Antibody substitutions against an isoleucine–tRNA ligase

The surface this antibody Fv covers on the isoleucine–tRNA ligase of Nitrolancea hollandica is made of strands, neighbouring helices and the loops between them, with charged side chains lying among nonpolar ones. The target sequence may represent just one domain of the enzyme. All structures and binding outcomes here come from computation, and none has been measured.

Target: MLVEIKSRPGYSVAEDRDFIVALDLTITPELHLEGLARDFVRGVQDARKNAGLKIEDTITTVYQVTGEAAEAIERFSEYIKAETLSVDLRPGTPGDGMHVEQVKVGKYPVAIGIQVTGKPKETD

Starting antibody: VH: EVKLEESGGGLVQPGGSMKLSCVASGFDFSIHAINWVRQSPEKGLEWVAEIWTLVPNSVTYYAESVKGRFTISSDKSKRSVYLQMNNLRAEDTGIYFCSLFDDYFVYWGQGTLVTVSS VL: QAVVTQESALTTSPGETVTLTCRSSTGAVTYDNYPNWVQEKPDHLFTGLIGGTSNRNPGVPARFSGSLIGDKAALTITGAQTDDEAIYFCALYYGDRYVFGGGTKLTVL

Numbering is sequential along each chain, not by an antibody scheme. Antibody residues are marked heavy or light, and unmarked residues belong to the target. Each design is built on and compared with the reference, the best design so far, which is initially the starting antibody.

1. Heavy Val55 to Ser, heavy Asp103 to Arg and light Tyr34 to Asp are together predicted to weaken binding greatly, and the reference stands. In the reference, heavy Val55 in CDR-H2 rests against Thr93 and Pro94, heavy Asp103 in CDR-H3 forms a salt bridge with Lys107, and light Tyr34 in CDR-L1 hydrogen-bonds to Glu68. The variant cannot be placed reliably, so its contacts are unknown. Arginine might repel Lys107 and the new aspartate might repel Glu68, but neither effect is isolated.

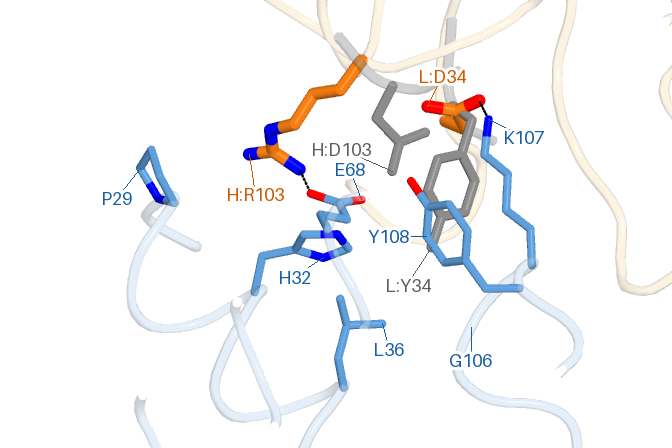
Heavy Asp103 to Arg and light Tyr34 to Asp near Glu68, Lys107 and Tyr108, with old side chains gray, new ones orange and target residues blue. Each close-up shows one of several predicted models, with close polar atoms joined by dashes; some don't hold up in repeat predictions, and the text doesn't count them.

2. Heavy Val106 to Gln is predicted to strengthen binding, and this design becomes the reference. Neither side chain keeps a steady hold on the target from this CDR-H3 position. Elsewhere, light Asn55 takes over from light Tyr34 as a hydrogen-bond partner of Glu68. The effect may be indirect, through loop shape, since the contacts do not explain it.

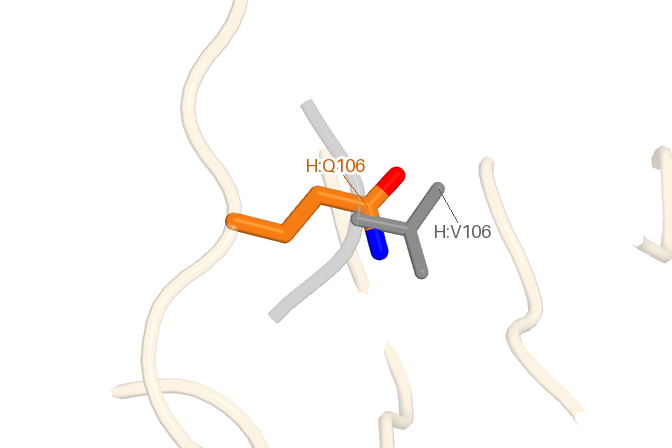
Heavy Val106 to Gln, with no target residue near enough to draw.

3. With heavy Asp102 to Ser, the modelled interaction gets weaker, and the substitution is dropped. The aspartate in CDR-H3 only grazes Thr66 and Gly67, and the serine only grazes Lys107. Light Thr30 gains contact with Ile27, but heavy Ser30 loses its backbone hydrogen bond to Gln64, heavy Ile31 leaves Val65 and heavy Val55 leaves Thr93. The cost seems to lie in how the heavy loops settle in this background.

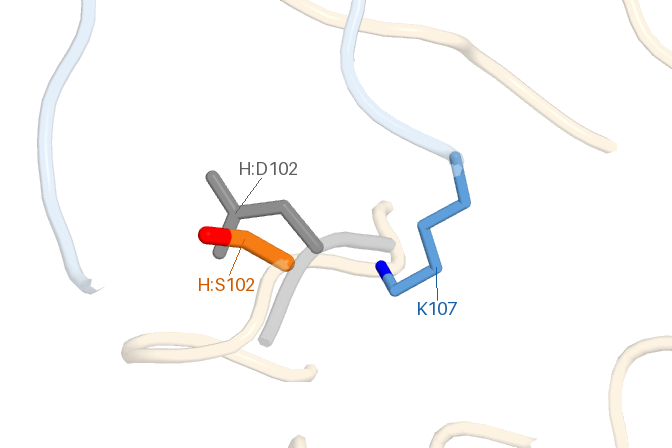
Heavy Asp102 to Ser beside Lys107, with the old binder laid onto the new pose.

4. Heavy Ile31 to Ser, heavy Val55 to Thr and light Asn55 to Leu give what is expected to be a much weaker binder, so none is kept. In CDR-H1, heavy Ser31 trades packing along Gln64, Val65 and Thr66 for a backbone hydrogen bond to Thr66. Heavy Thr55 still touches Thr93 but gives up Pro94 and the backbone bonds to Gln64 and Gln102. In CDR-L2, light Leu55 has no polar group to offer Glu68 and loses that contact. Any of these losses could contribute.

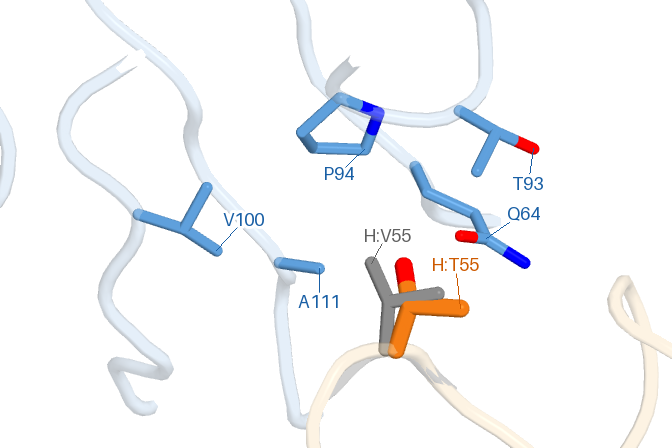
Heavy Val55 to Thr among Gln64, Thr93 and Pro94.

5. Heavy Trp52 to Met, heavy Asp103 to Arg and light Tyr31 to Leu are predicted to be severely damaging, and the reference is unchanged. The substitutions remove the heavy-chain indole lying against Tyr108 and Pro109, the carboxylate paired with Lys107, and the light-chain ring covering Ile27, Thr28, Pro29 and His32. Again no dependable pose emerges. Arginine at heavy 103 is shared with design 1, which makes it a suspect, although both times it comes with other changes.

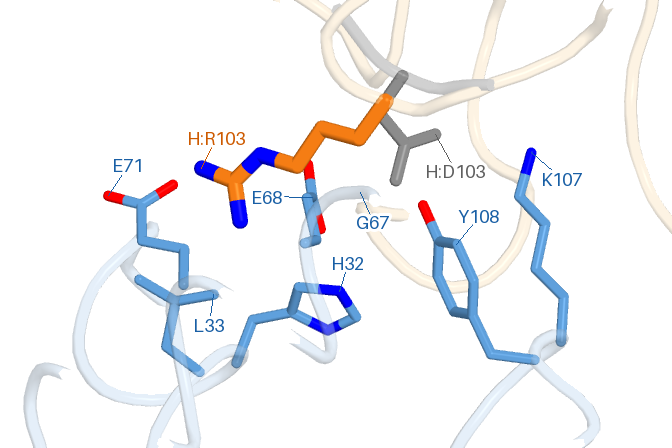
Heavy Asp103 to Arg near Glu68, Lys107 and Tyr108, with the variant laid onto the earlier design's pose.

6. Heavy Ile31 to Leu is predicted to be tolerated, with no clear gain, and is not carried forward. Leucine lies along Gln64, Val65 and Thr66 just as isoleucine does. This stretch, where a target strand runs into a loop, appears indifferent to the branching of the nonpolar side chain.

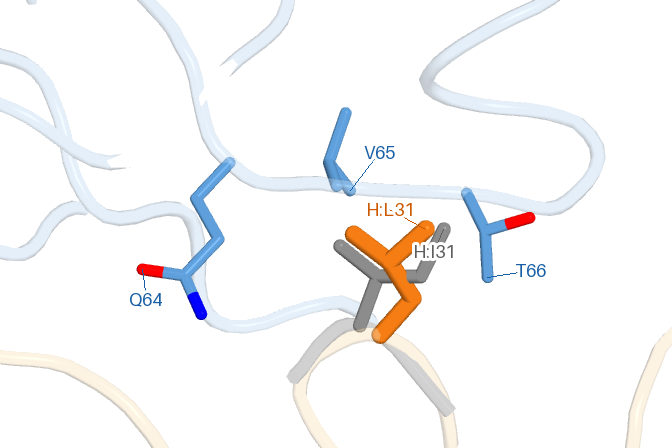
Heavy Ile31 to Leu beside Gln64, Val65 and Thr66.

7. For light Ser54 to Ile, light Asn55 to Lys and light Tyr98 to Trp, the modelled interaction gets stronger, and all three enter the reference. Light Ile54 reaches Pro29, where serine had no steady contact. Light Lys55 exchanges a hydrogen bond to Glu68 for a salt bridge with Glu71 on the same helix. In CDR-L3, light Trp98 packs against Lys107 where tyrosine hydrogen-bonded to it. Heavy Phe101 also meets Lys107 and heavy Asp102 gains a backbone bond to Tyr108, while heavy Asp103 loses its salt bridge. Nonpolar cover for a proline and a positive charge beside an acidic helix both make chemical sense, but the credit cannot be divided.

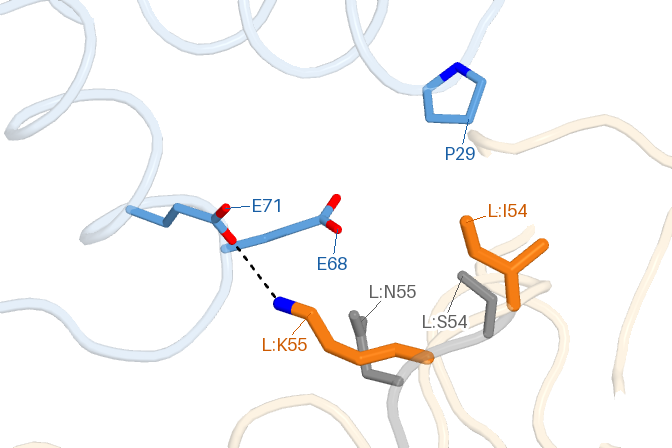
Light Asn55 to Lys and light Ser54 to Ile facing Pro29, Glu68 and Glu71.

8. Heavy Val59 to Ile, heavy Phe101 to Tyr and light Ile54 to Arg are predicted to weaken binding sharply, and all are discarded. Heavy Ile59 keeps Pro109 and adds Gln102, but heavy Tyr101 holds Lys107 without Tyr108, and light Arg54 hardly reaches Pro29. Heavy Ser30 and heavy Ile31 lose contacts along Gln64 to Thr66, although heavy Asp102 gains hydrogen bonds nearby. A charged arginine is plausibly a poor partner for the proline ring, and the larger heavy Ile59 may shift the fit.

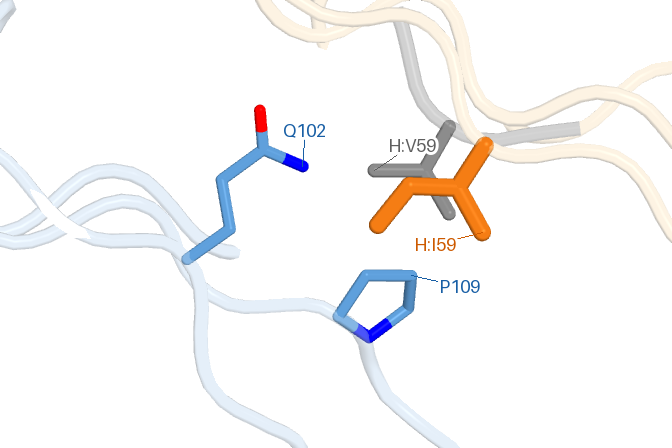
Heavy Val59 to Ile against Gln102 and Pro109.

9. Light Tyr31 to Leu leaves predicted binding about the same, so the reference keeps tyrosine. Leucine retains His32 but not Ile27, Thr28 or Pro29, and light Thr53 picks up contact with Pro29. The ring's broad footprint thus seems dispensable here. That points toward the heavy substitutions as the trouble in design 5, though its background differs.

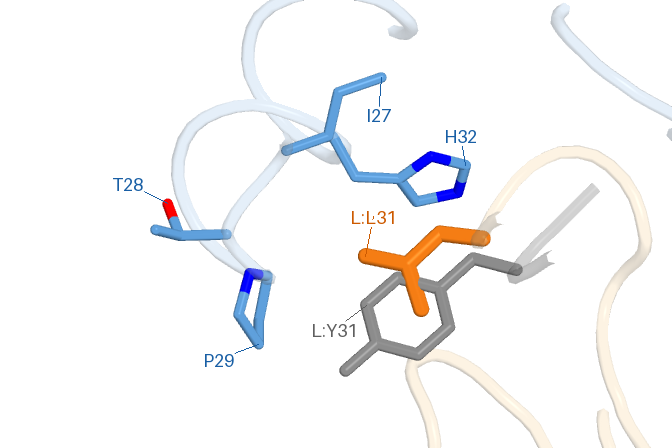
Light Tyr31 to Leu by Ile27, Thr28, Pro29 and His32.

10. Heavy Phe101 to Tyr, heavy Asp102 to Glu and light Trp98 to Tyr are predicted to be neutral as a set, and the reference stays. Heavy Tyr101 still lies against Lys107 and Tyr108, heavy Glu102 keeps both the Thr66 contact and the backbone bond to Tyr108, and light Tyr98 packs against Lys107. These conservative exchanges suggest that aromatic character matters more than the exact ring. They also make heavy Tyr101 a less likely sole cause of the result in design 8.

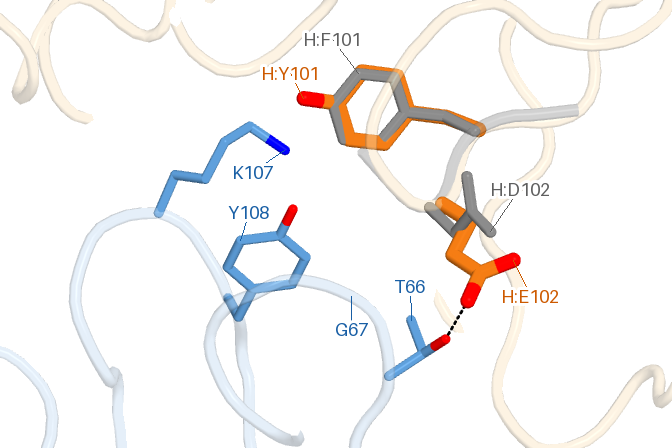
Heavy Asp102 to Glu and heavy Phe101 to Tyr near Thr66, Gly67, Lys107 and Tyr108.

11. Light Tyr34 to Ser, light Tyr93 to Lys and light Gly95 to Asp are expected to make a weaker binder and are set aside. Light Tyr34 spans Glu68, Lys107 and Tyr108, whereas serine makes no lasting contact. In CDR-L3, light Lys93 reaches Lys107 and bonds to its backbone, but the tyrosine's hydrogen bond to Lys104 is gone. Light Asp95 loses the glycine's backbone bond to Lys104 and merely brushes Lys107. Heavy Phe101 also leaves Lys107. Stripping the rings from around this lysine is a likely cost, and an added acid does not make up for it.

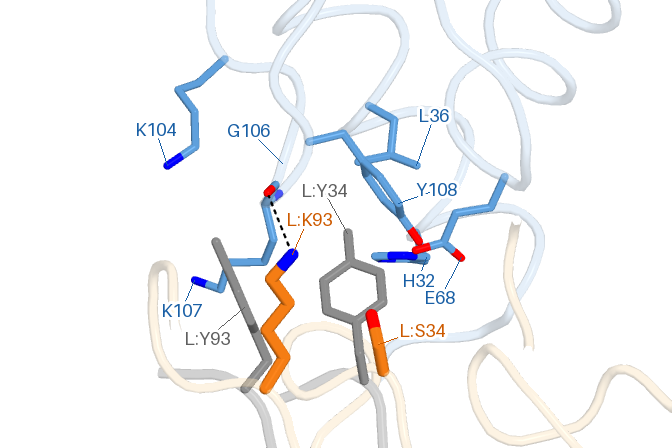
Light Tyr34 to Ser and light Tyr93 to Lys around Glu68, Lys104, Lys107 and Tyr108.

12. Heavy Ile31 to Leu, heavy Ala33 to Gly and heavy Asp102 to Ser are predicted to be advantageous, and this becomes the reference. Heavy Leu31 makes a backbone hydrogen bond to Thr66 in place of packing against Val65 and Thr66. Heavy Ser102 preserves the aspartate's contacts with Thr66 and Tyr108, and heavy 33 has no steady target contact before or after. Heavy Glu50 gains a salt bridge with Lys107, while heavy Val55 loses a backbone bond to Gln64. On an earlier reference, the leucine alone was neutral and the serine alone unfavorable, so context evidently matters. Glycine may give the loops room to settle, but it is never tested alone.

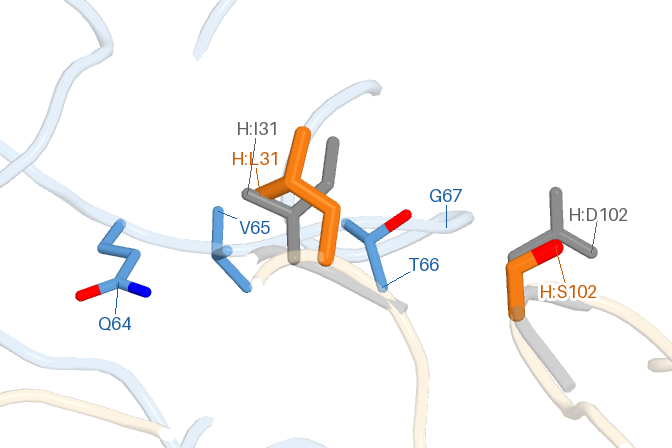
Heavy Asp102 to Ser and heavy Ile31 to Leu along Gln64, Val65, Thr66 and Gly67.

13. With heavy Leu54 to Gly, heavy Asn57 to Thr and heavy Phe101 to Tyr, the modelled interaction is essentially unchanged, and the reference is retained. Glycine gives up packing against Gln64, Pro109 and Val110 and forms a backbone bond to Gln64. Heavy Val55 now covers Gln102, Pro109 and Val110, which may compensate. Heavy Thr57 keeps the bond to Gln102, as suits a backbone interaction. Heavy Tyr101 touches only Lys107, and the heavy Glu50 salt bridge disappears without an evident net penalty.

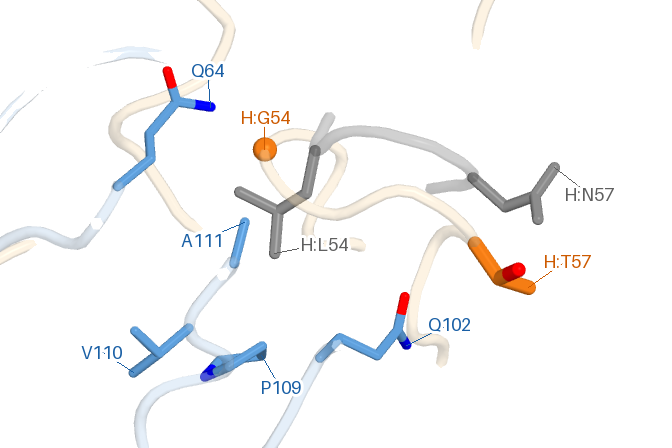
Heavy Leu54 to Gly and heavy Asn57 to Thr near Gln64, Gln102, Pro109 and Val110.

14. Heavy Val55 to Gly, light Tyr31 to Asn and light Trp98 to Asp yield what is expected to be a far weaker binder, and none is adopted. Heavy Gly55 abandons Thr93 and Pro94, and light Asn31 keeps only Thr28 and His32. Light Asp98 makes no steady contact despite its charge being opposite to that of Lys107, and heavy Glu50 loses its salt bridge. Since trimming light 31 was tolerated in design 9, the missing valine and aromatic ring are likelier causes, though asparagine is not tested alone.

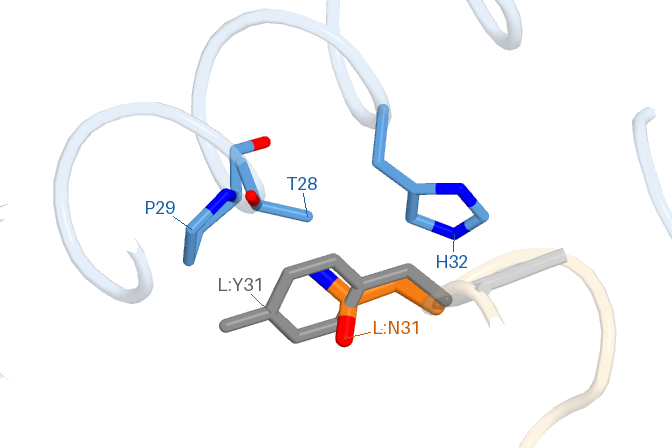
Light Tyr31 to Asn near Thr28, Pro29 and His32, with the old binder laid onto the new pose.

15. Heavy Leu54 to His is predicted to be tolerated without improving on the reference, which keeps leucine. Histidine still packs against Gln64 and Pro109, loses Val110 and adds a hydrogen bond to the Pro109 backbone. As in design 13, heavy Val55 takes up Gln102, Pro109 and Val110, while heavy Ser30 and heavy Thr53 lose their backbone bonds to Gln64. The loop seems able to adopt another, similarly favorable arrangement.

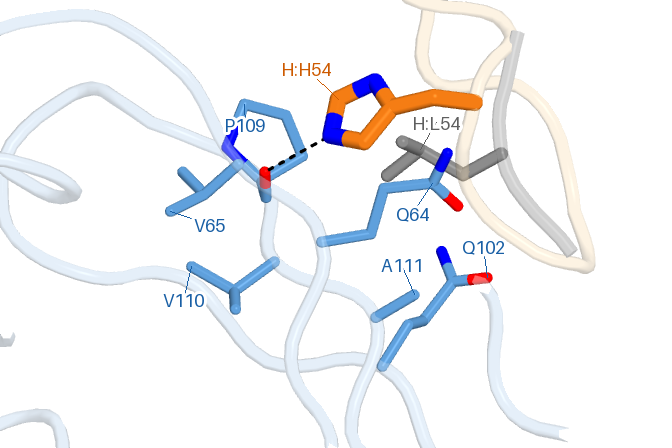
Heavy Leu54 to His among Gln64, Gln102, Pro109 and Val110.

16. Heavy Leu54 to Phe, heavy Val55 to Phe and light Gly95 to Leu are predicted to weaken binding and are not kept. Heavy Phe54 still meets Gln64 and Pro109, and light Leu95 preserves the backbone bond to Lys104. Heavy Phe55 changes most, touching Val100 in place of Thr93 and Pro94 and losing the backbone bond to Gln102. Adjacent phenyl rings may be too bulky for this loop to sit closely against the strands.

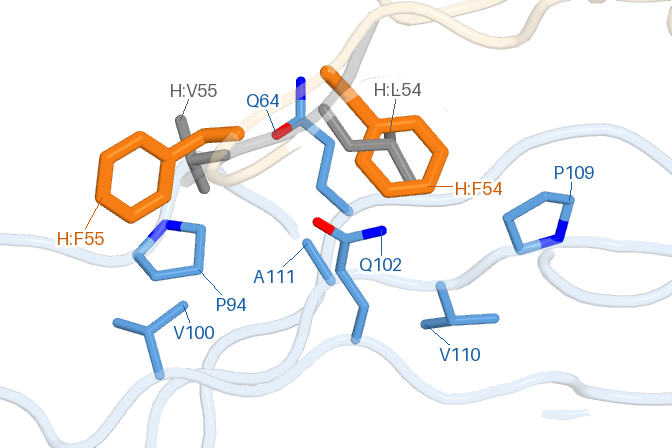
Heavy Leu54 to Phe and heavy Val55 to Phe near Gln64, Pro94, Val100, Gln102 and Pro109.

The best design overall is design 12, which has a confidently modelled interface and is predicted to bind far more strongly than the starting antibody. It carries heavy Ile31 to Leu, Ala33 to Gly, Asp102 to Ser and Val106 to Gln, together with light Ser54 to Ile, Asn55 to Lys and Tyr98 to Trp.

Final antibody: VH: EVKLEESGGGLVQPGGSMKLSCVASGFDFSLHGINWVRQSPEKGLEWVAEIWTLVPNSVTYYAESVKGRFTISSDKSKRSVYLQMNNLRAEDTGIYFCSLFSDYFQYWGQGTLVTVSS VL: QAVVTQESALTTSPGETVTLTCRSSTGAVTYDNYPNWVQEKPDHLFTGLIGGTIKRNPGVPARFSGSLIGDKAALTITGAQTDDEAIYFCALYYGDRWVFGGGTKLTVL

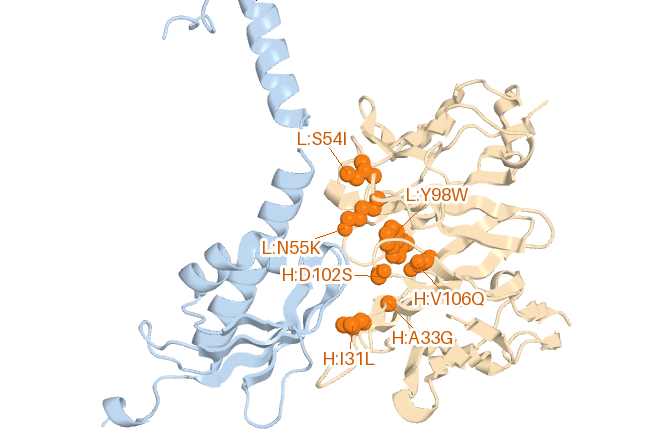
The final complex, with the target pale blue, the binder pale orange and side chains that differ from the start shown as orange spheres.

The predictions favor a binder that surrounds Lys107 and the adjoining Tyr108 and Pro109 with aromatic side chains, here heavy Trp52 and Phe101 and light Tyr34, Tyr93 and Trp98. Heavy Glu50 supplies a countercharge, and tyrosine also serves at heavy 101 and light 98. On the helical side, they favor nonpolar light Ile54 against Pro29 and positive light Lys55 opposite Glu71, a pair only introduced together. Along Gln64, Thr66 and Gln102, the heavy loops rely on backbone hydrogen bonds and compact nonpolar side chains, with leucine or isoleucine at heavy 31 and valine at heavy 55. Heavy 54 and light 31 leave more freedom, while heavy Gln106 helps without steady contact and heavy Ser102 depends on its background.

The predictions argue against replacing the rings around Lys107 with small or charged residues, against arginine at heavy 103 or light 54, and against giving up heavy Val55, since every design that replaces it fares worse. These cautions all come from combined substitutions, so the share of each remains uncertain.